The target is a lasso peptide biosynthesis PqqD family chaperone from Actinomycetes.

Target sequence: MKQNDQTGATRFSRASTEYGDVVLDEKKGKYWHLNETATLVLTIFQQGGNHESAVSKLVAEYNVDAATAQVDVTVLYDQLQKVGLI

Starting antibody Fv, numbered sequentially along each chain: VH: EVQLVESGGGLVQPGGSLRLSCAASGFTFSFAQFHWVRQAPGKGLEWVARISDSGTRTRYADSVKGRFTISADTSKNTAYLQMNSLRAEDTAVYYCARPNSDSLRTGNILHYWGQGTLVTVSS VL: DIQMTQSPSSLSASVGDRVTITCRASQDISFFRVNYLAWYQQKPGKAPKLLIYWASTLQSGVPSRFSGSGSGTDFTLTISSLQPEDFATYYCQQLLELPWTFGQGTKVEIK

Backbone model:
């Protein structure tokens, strides 16, 4: 019986640090150390958000232009997907 | 190619002010935290200040709190250290340093360091 | 604040020697079973260079003669066979909590 990331809370453990979240893949024993931006973007995608939601949140909270935020969200989405966090 | 270049160091009298800059280039991801680490002549490394990748959270060593201000301009990939009320003990080479924000594995490890800029506080 | 203490403060060794530097934290610097310790090398007039992070993970491009070990409060940097280019000062750093703190440094000189 295999859980996916959205429903498998027991596979991933997540703890906050001063500079972002540490995520442990309990199945593979691997750690991911996210900064604040990566933490925010991961949270948005895990809650069912999309690229535009993540871009809008970054622009609203981090005082960055939309073009910059779009590039960063695209890069980060690909990284998060590649490592299986989304 | 990843680069950090500090500038703005020089000779200043006690009580004076100086503003350091750290220009970053060659990174894919625009958001990164920046740190300032200093080294007095012949001495070890001392962490000075940090600004978060969001630009909203700052922390300072007790020795500089209230006198130094770290800031960042994400659109220029540049961090700054405003140093006020300078003292002789602030004499040091000031390094900027930052993590590899393009990696999800290394967190806040200081992978990249600039060449340093010398600040001399002397009458 | 977490204090980091290195030993020795300096040492002299010959090319080919095994060199061991220790670093002790004033409190446990692990979190979520990760040791928040890094080792840096610094040559005169140059910025520090990262050697090892998470206590034992070798940074890309660093020669395999460098290794790190330890956990909790006690950590060791080992150079298995000292080379002429390894003359430098070595620093440990905790990165569990701010203010981040460095050990006082260990200067390695050739005999």
């Amino acid at each position: 019986m295999k859980q996916n990331d959205q429903t498998g809370a027991t596979r991933f453990s997540r703890a906050s640090t001063e500079y972002g979240d540490v995520v442990l893949d309990e199945k593979k024993g691997k750690y991911w150390h996210l900064n604040e931006t990566a933490t925010l973007v991961l949270t948005i995608f895990q809650q069912g958000g999309n690229h535009e939601s993540a871009v809008s949140k970054l622009v609203a909270e981090y005082n960055v232009d939309a073009a910059t935020a779009q590039v960063d969200v695209t890069v980060l989405y690909d990284q998060l997907q590649k490592v299986g966090l989304i | 190619e990843v680069q950090l270049v500090e500038s703005g160091g020089g000779l200043v009298q006690p009580g004076g002010s100086l503003r350091l800059s750290c220009a970053a280039s060659g990174f894919t991801f625009s958001f990164a935290q920046f740190h300032w680490v200093r080294q007095a002549p012949g001495k070890g490394l001392e962490w000075v200040a940090r600004i978060s990748d969001s630009g909203t959270r700052t922390r300072y060593a007790d020795s500089v709190k209230g006198r130094f201000t770290i800031s960042a301009d994400t659109s220029k990939n540049t961090a700054y250290l405003q140093m006020n009320s300078l003292r002789a003990e602030d004499t040091a080479v000031y390094y900027c340093a930052r993590p590899n924000s393009d990696s999800l594995r290394t967190g806040n490890i200081l992978h990249y360091w600039g060449q340093g800029t010398l600040v001399t506080v002397s009458s | 604040d977490i204090q980091m203490t290195q030993s020795p403060s300096s040492l002299s060794a010959s090319v080919g020697d095994r060199v061991t530097i220790t670093c002790r934290a004033s409190q446990d610097i692990s979190f979520f079973r990760v040791n928040y310790l890094a080792w840096y090398q610094q040559k005169p007039g140059k910025a520090p260079k990262l050697l090892i992070y998470w206590a034992s993970t070798l940074q890309s491009g660093v020669p395999s003669r460098f290794s790190g070990s330890g956990s909790g409060t006690d950590f060791t940097l080992t150079i298995s066979s000292l080379q002429p280019e390894d003359f430098a000062t070595y620093y440990c750093q905790q990165l569990l909590e701010l203010p981040w703190t460095f050990g006082q440094g260990t200067k390695v000189e050739i005999k």

The structures, and the effect of every change, are inferred from computer predictions rather than measured.

Problem: Heavy-chain F29 rests on target L76, while heavy-chain L104 packs against target L34, Q79 and L80 and pairs backbones with H33. Should we expect F29K/L104N to leave binding intact, or change it?

Solution: Change it, for the worse, by prediction. No reliable pose emerges, perhaps because polar side chains replace two hydrophobic contacts. The starting design remains the baseline.

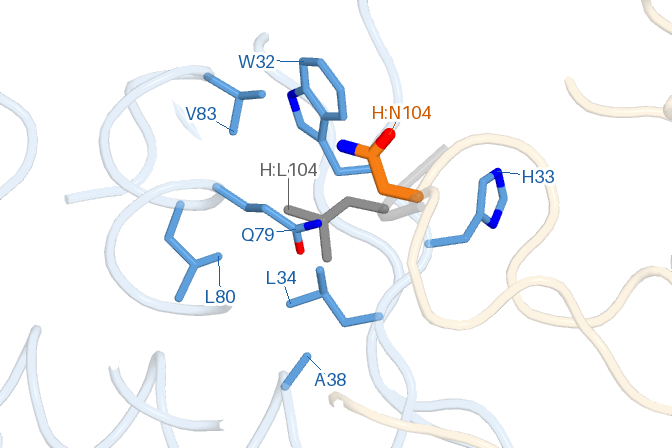
Heavy-chain L104N laid onto the earlier pose near target L34, Q79 and L80, with the old side chain gray, the new one orange and the target blue. In every panel, a dashed line is a polar contact in that particular model; some don't hold up in repeat predictions, and the text doesn't count them.

Problem: Heavy-chain D53 hydrogen-bonds to target E36 and T37, and heavy-chain R57 touches E18 and forms a salt bridge with E36. Would you expect D53T/R57V to help engage the target?

Solution: No, it should greatly hinder engagement. The complex cannot be modelled with confidence, plausibly because this polar network is broken.

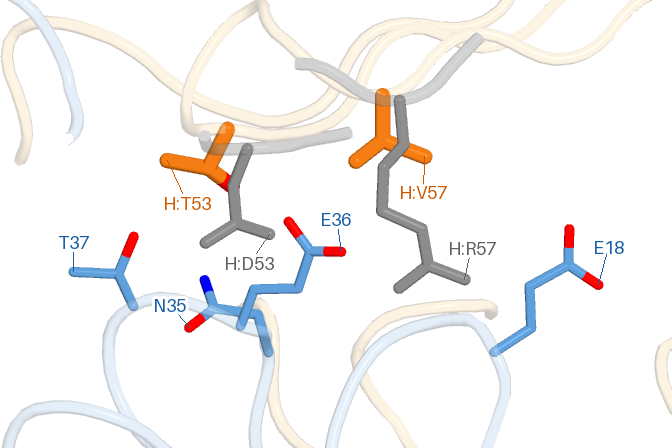
Heavy-chain D53T/R57V laid onto the earlier pose near target E18, E36 and T37.

Problem: Heavy-chain S52 hydrogen-bonds to target E36, heavy-chain N108 lies against Y19, and light-chain R33 grazes L24, E26 and Y31. Does heavy-chain S52T/N108G with light-chain R33G strengthen binding?

Solution: No, predicted binding gets much weaker. The glycines may loosen two loops, but without a dependable pose the cause stays open.

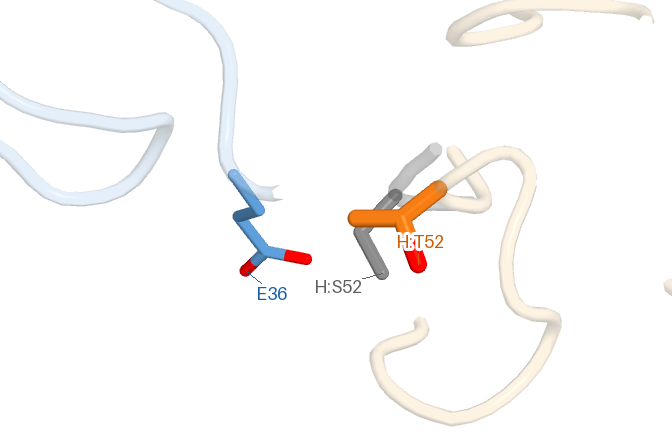
Heavy-chain S52T laid onto the earlier pose beside target E36.

Problem: Heavy-chain T28 brushes target D72 and V75, and heavy-chain T56 just reaches E61. Were the binder to carry T28R/T56R, how would it fare?

Solution: Likely better than the baseline, which it replaces. R56 forms a salt bridge with target E61, while R28 only skims D72. Positive charge probably suits this acidic surface, though neither change is tested alone.

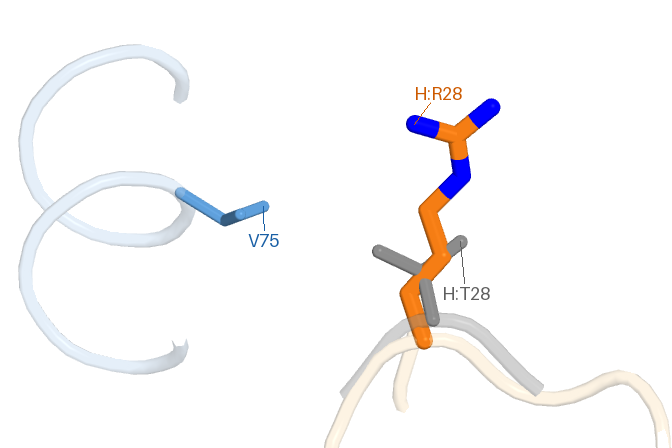
Heavy-chain T28R beside target V75.

Problem: Heavy-chain F29 now covers target D72, V75, L76 and Q79, and heavy-chain R105 rests on W32. Light-chain F32 lies across target S13, R14, A15, V22 and L24. Is heavy-chain F29E/R105H with light-chain F32T neutral for binding?

Solution: No, it is predicted to be very detrimental, and no trustworthy pose results. Two aromatic rings are lost, and E29 could be repelled by target D72.

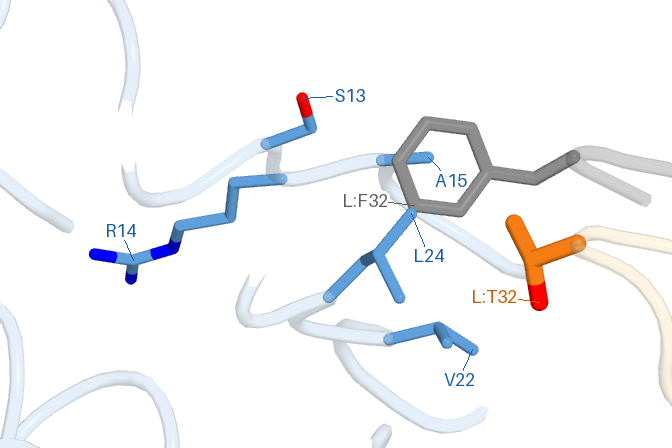
Light-chain F32T near target S13, R14, A15, V22 and L24.

Problem: Beside heavy-chain F29, F31 packs against target T37, L58, Y62, V64 and D72. Heavy-chain G107 grazes target H33. Does F29A/F31N/G107Q improve recognition?

Solution: No, predicted recognition worsens. A29 only brushes target T68, and N31 holds no steady contact. Q107 reaches target L34 and hydrogen-bonds to the N35 backbone, apparently too little to offset the missing rings.

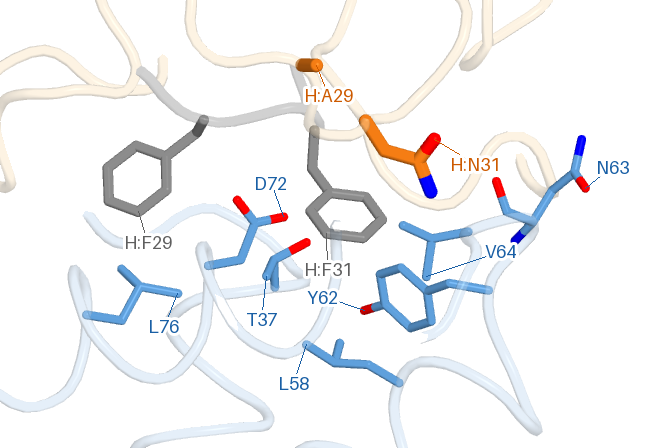
Heavy-chain F31N/F29A near target T37, Y62, V64, D72 and L76.

Problem: Heavy-chain L104, in CDR-H3, touches target L34 and Q79 and pairs backbones with H33. Should we expect L104F to leave binding intact, or change it?

Solution: Change it, for the better, by prediction, and this candidate becomes the baseline. F104 keeps those contacts and adds target W32, A38, L76, L80 and V83. The larger ring seems to fill a hydrophobic pocket that leucine only partly occupies.

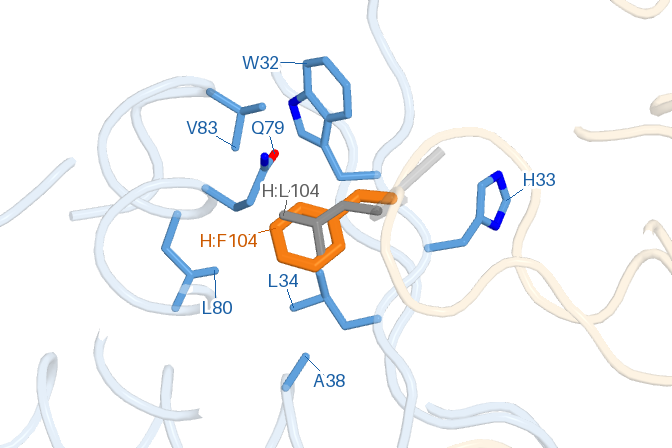
Heavy-chain L104F among target W32, L34, A38, L80 and V83.

Problem: Heavy-chain F104 occupies that pocket, and light-chain F32 covers the target strands from S13 to Y31. Would you expect heavy-chain F104L with light-chain F32D to help engagement?

Solution: No, it should hinder engagement severely. L104 packs only on target W32 and L80, and D32 keeps just a backbone hydrogen bond to Y31. Aspartate probably suits the greasy patch around target V22 and L24 poorly.

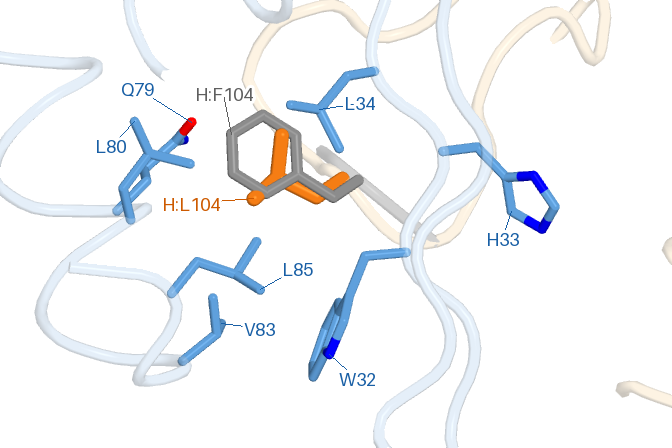
Heavy-chain F104L near target W32, L34, L80 and V83.

Problem: Heavy-chain T106 has no lasting target contact. Light-chain V34 rests on target Y31 and H33, and light-chain L98 skims E18. Does heavy-chain T106S with light-chain V34I/L98T strengthen binding?

Solution: Yes, predicted binding strengthens, and all three changes join the baseline. I34 packs only on target Y31, while S106 and T98 make no steady contact, so these contacts do not explain the gain. It may be indirect: light-chain W54 now hydrogen-bonds to target H33, and light-chain W100 meets E18.

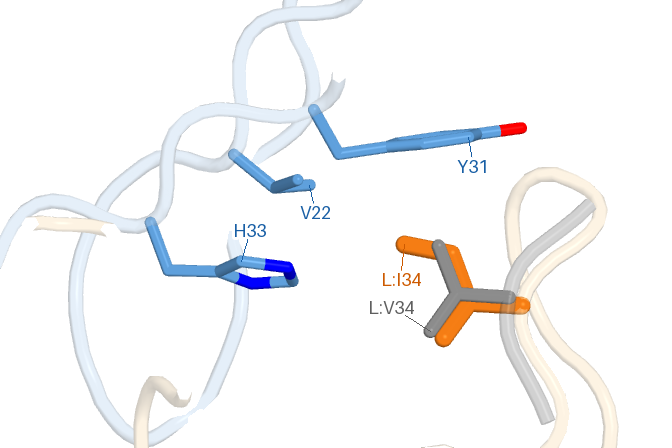
Light-chain V34I near target V22, Y31 and H33.

Problem: Heavy-chain S101 lightly touches target Y19 and N35, while heavy-chain F104 and light-chain F32 hold their hydrophobic sites. How would heavy-chain S101N/F104L with light-chain F32D fare?

Solution: Likely far worse than the baseline. N101 has no stable contact, L104 loses target A38 and L76, and D32 again loses all packing. Since leucine retains much of the pocket here, suspicion leans toward F32D, though it is never isolated.

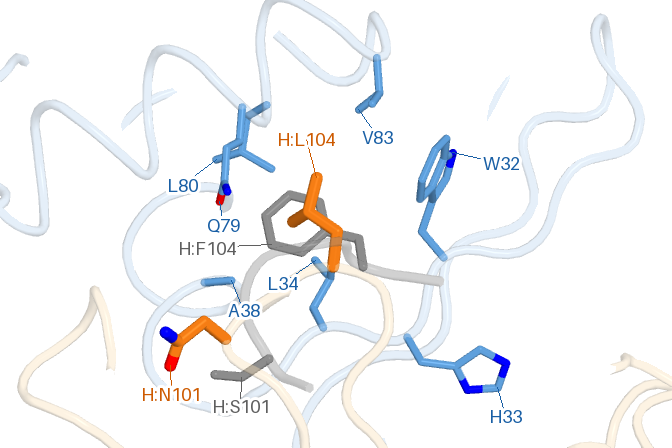
Heavy-chain F104L/S101N with target W32, L34, A38, L80 and V83.

Problem: Heavy-chain P99 rests on target Y19, and heavy-chain F104 sits in the pocket lined by L34 and L80. Is P99Y/F104Y neutral for binding?

Solution: No, it is predicted to be highly detrimental. Y99 loses target Y19. Y104 gives up target L34, A38, L76 and L80, and its backbone pairing moves from H33 to N35. The pocket may reject a hydroxyl, or losing proline may reshape the loop.

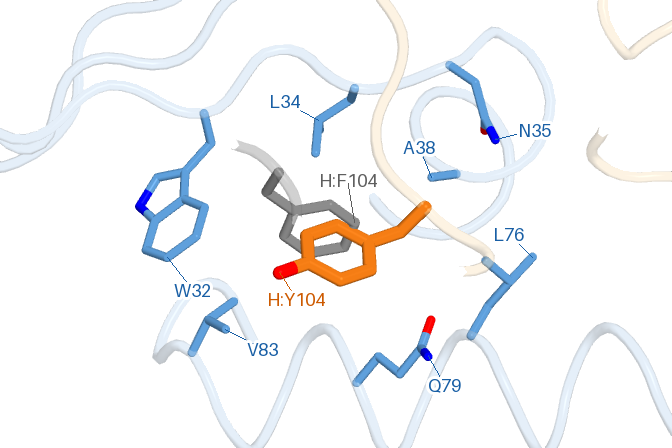
Heavy-chain F104Y near target W32, N35, Q79 and V83, with the old binder laid onto the new pose.

Problem: Heavy-chain N108 lies against target Y19. Does N108I improve recognition?

Solution: No, predicted recognition worsens sharply. I108 still packs on Y19, so its own contact does not explain the drop. Heavy-chain P99 loses target Y19 and light-chain W54 loses its hydrogen bond to H33, suggesting that asparagine helps position its neighbors.

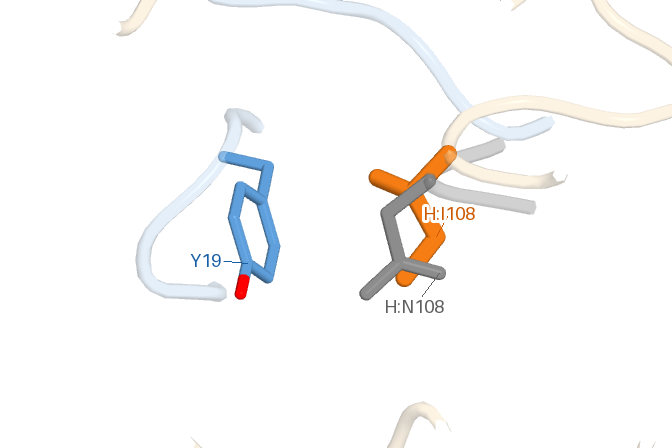
Heavy-chain N108I beside target Y19.

Problem: Heavy-chain F31 packs against target T37, Y62, V64 and D72, with a backbone hydrogen bond to N35. Should we expect F31S to leave binding intact, or change it?

Solution: Change it, much for the worse, by prediction. S31 merely grazes target N35. Like asparagine earlier, serine appears too small and polar to fill this site between the target's helices.

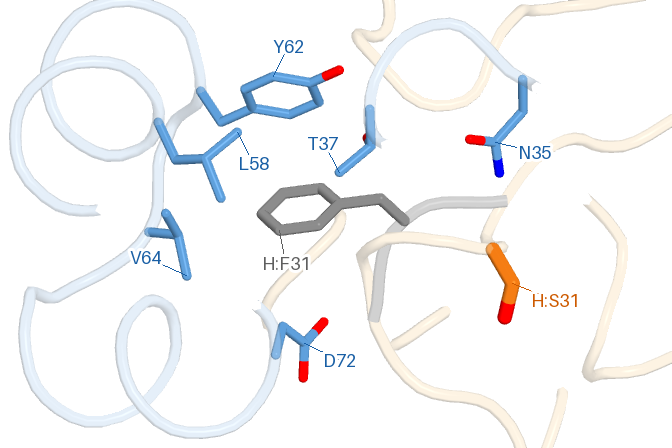
Heavy-chain F31S near target N35, T37, Y62, V64 and D72.

Problem: Heavy-chain R28 skims target D72, V75 and Q79, and heavy-chain F29 packs on V75 and L76. Light-chain F31 rests on target A15 and T17. Would you expect heavy-chain R28K/F29V with light-chain F31W to help engagement?

Solution: Yes, it should help, and this candidate becomes the baseline. K28 stays peripheral, V29 packs on target D72, V75 and L76, and W31 extends to V22. Valine seems sufficient against the helix, and tryptophan may cover the strands better, but the credit cannot be divided.

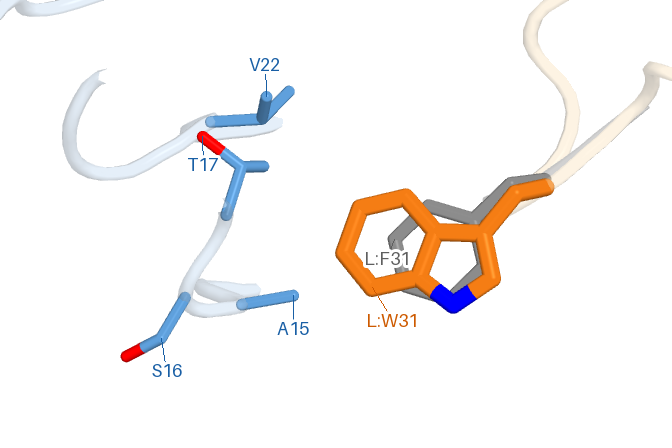
Light-chain F31W near target A15, S16, T17 and V22.

Problem: Heavy-chain G107 brushes target Y19 and H33. Does G107E strengthen binding?

Solution: No, predicted binding gets far weaker. E107 packs on target H33, while heavy-chain F104 shifts its backbone pairing from H33 to N35 and heavy-chain D102 loses its hydrogen bond to Q79. A long side chain here probably displaces the loop.

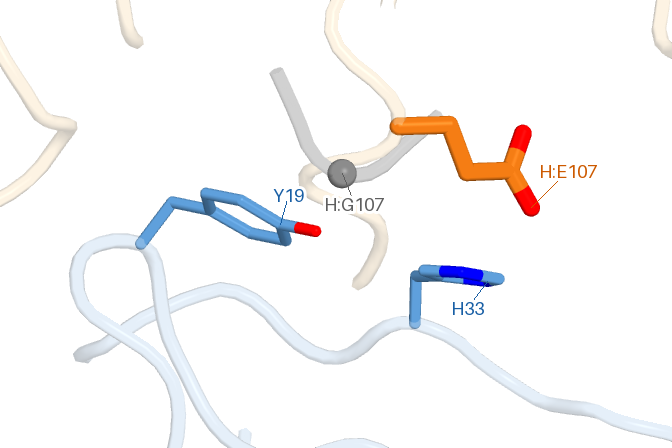
Heavy-chain G107E beside target Y19 and H33.

Problem: Heavy-chain S103 just touches target Q79, heavy-chain G107 sits by Y19 and H33, and light-chain F32 spans S13 to A15, V22 and L24. How would heavy-chain S103F/G107R with light-chain F32L fare?

Solution: Likely worse than the baseline. F103 packs on target A38, V75, L76 and Q79, and R107 on Y19 and H33. However, L32 packs only on target V22 and Y31, and heavy-chain F104 loses A38. The added bulk may crowd existing contacts while leucine leaves the strands less covered.

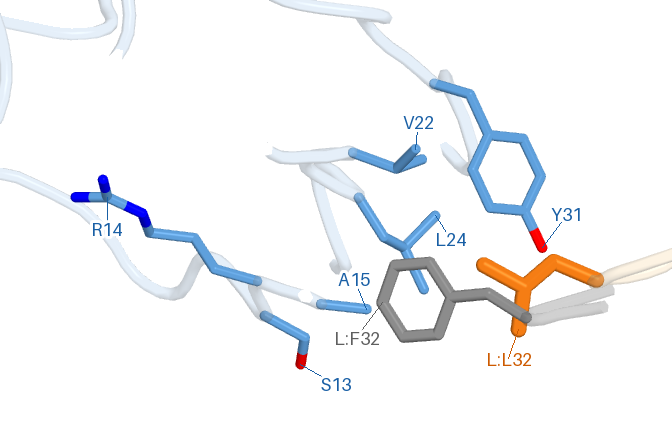
Light-chain F32L near target S13, A15, V22, L24 and Y31.

The best design is the last baseline, with heavy-chain T28K/F29V/T56R/L104F/T106S and light-chain F31W/V34I/L98T. It has a confidently modelled interface and is predicted to bind far better than the start.

Final sequence: VH: EVQLVESGGGLVQPGGSLRLSCAASGFKVSFAQFHWVRQAPGKGLEWVARISDSGRRTRYADSVKGRFTISADTSKNTAYLQMNSLRAEDTAVYYCARPNSDSFRSGNILHYWGQGTLVTVSS VL: DIQMTQSPSSLSASVGDRVTITCRASQDISWFRINYLAWYQQKPGKAPKLLIYWASTLQSGVPSRFSGSGSGTDFTLTISSLQPEDFATYYCQQLLETPWTFGQGTKVEIK

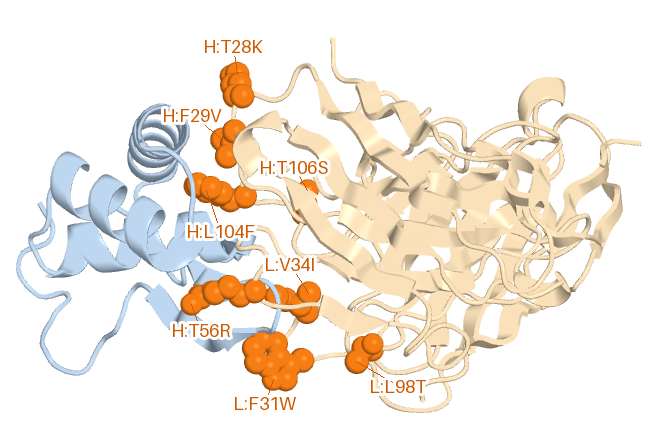
The whole final complex, with the target pale blue, the binder pale orange and side chains that differ from the start as orange spheres.

The predictions favor aromatic side chains at three sites. Heavy-chain F104 fills the pocket around target W32, L34, L80 and V83, and heavy-chain F31 sits among T37, L58, Y62 and V64. Light-chain W31 and F32 cover the target strands around A15 and V22. At heavy-chain 29, a modest hydrophobic residue appears enough against target V75 and L76.

Around these sites, they favor heavy-chain S52, D53 and S54 hydrogen-bonding to target E36 and its surroundings, and basic residues facing acids: heavy-chain R56 with target E61, heavy-chain R59 with E18, and light-chain R33 with E26.

They argue against small or polar replacements for the aromatic anchors, and against disturbing CDR-H3, whose backbone pairs with target H33. Keep heavy-chain G107 and N108, since no candidate that replaces either matches its baseline, even when it adds contacts.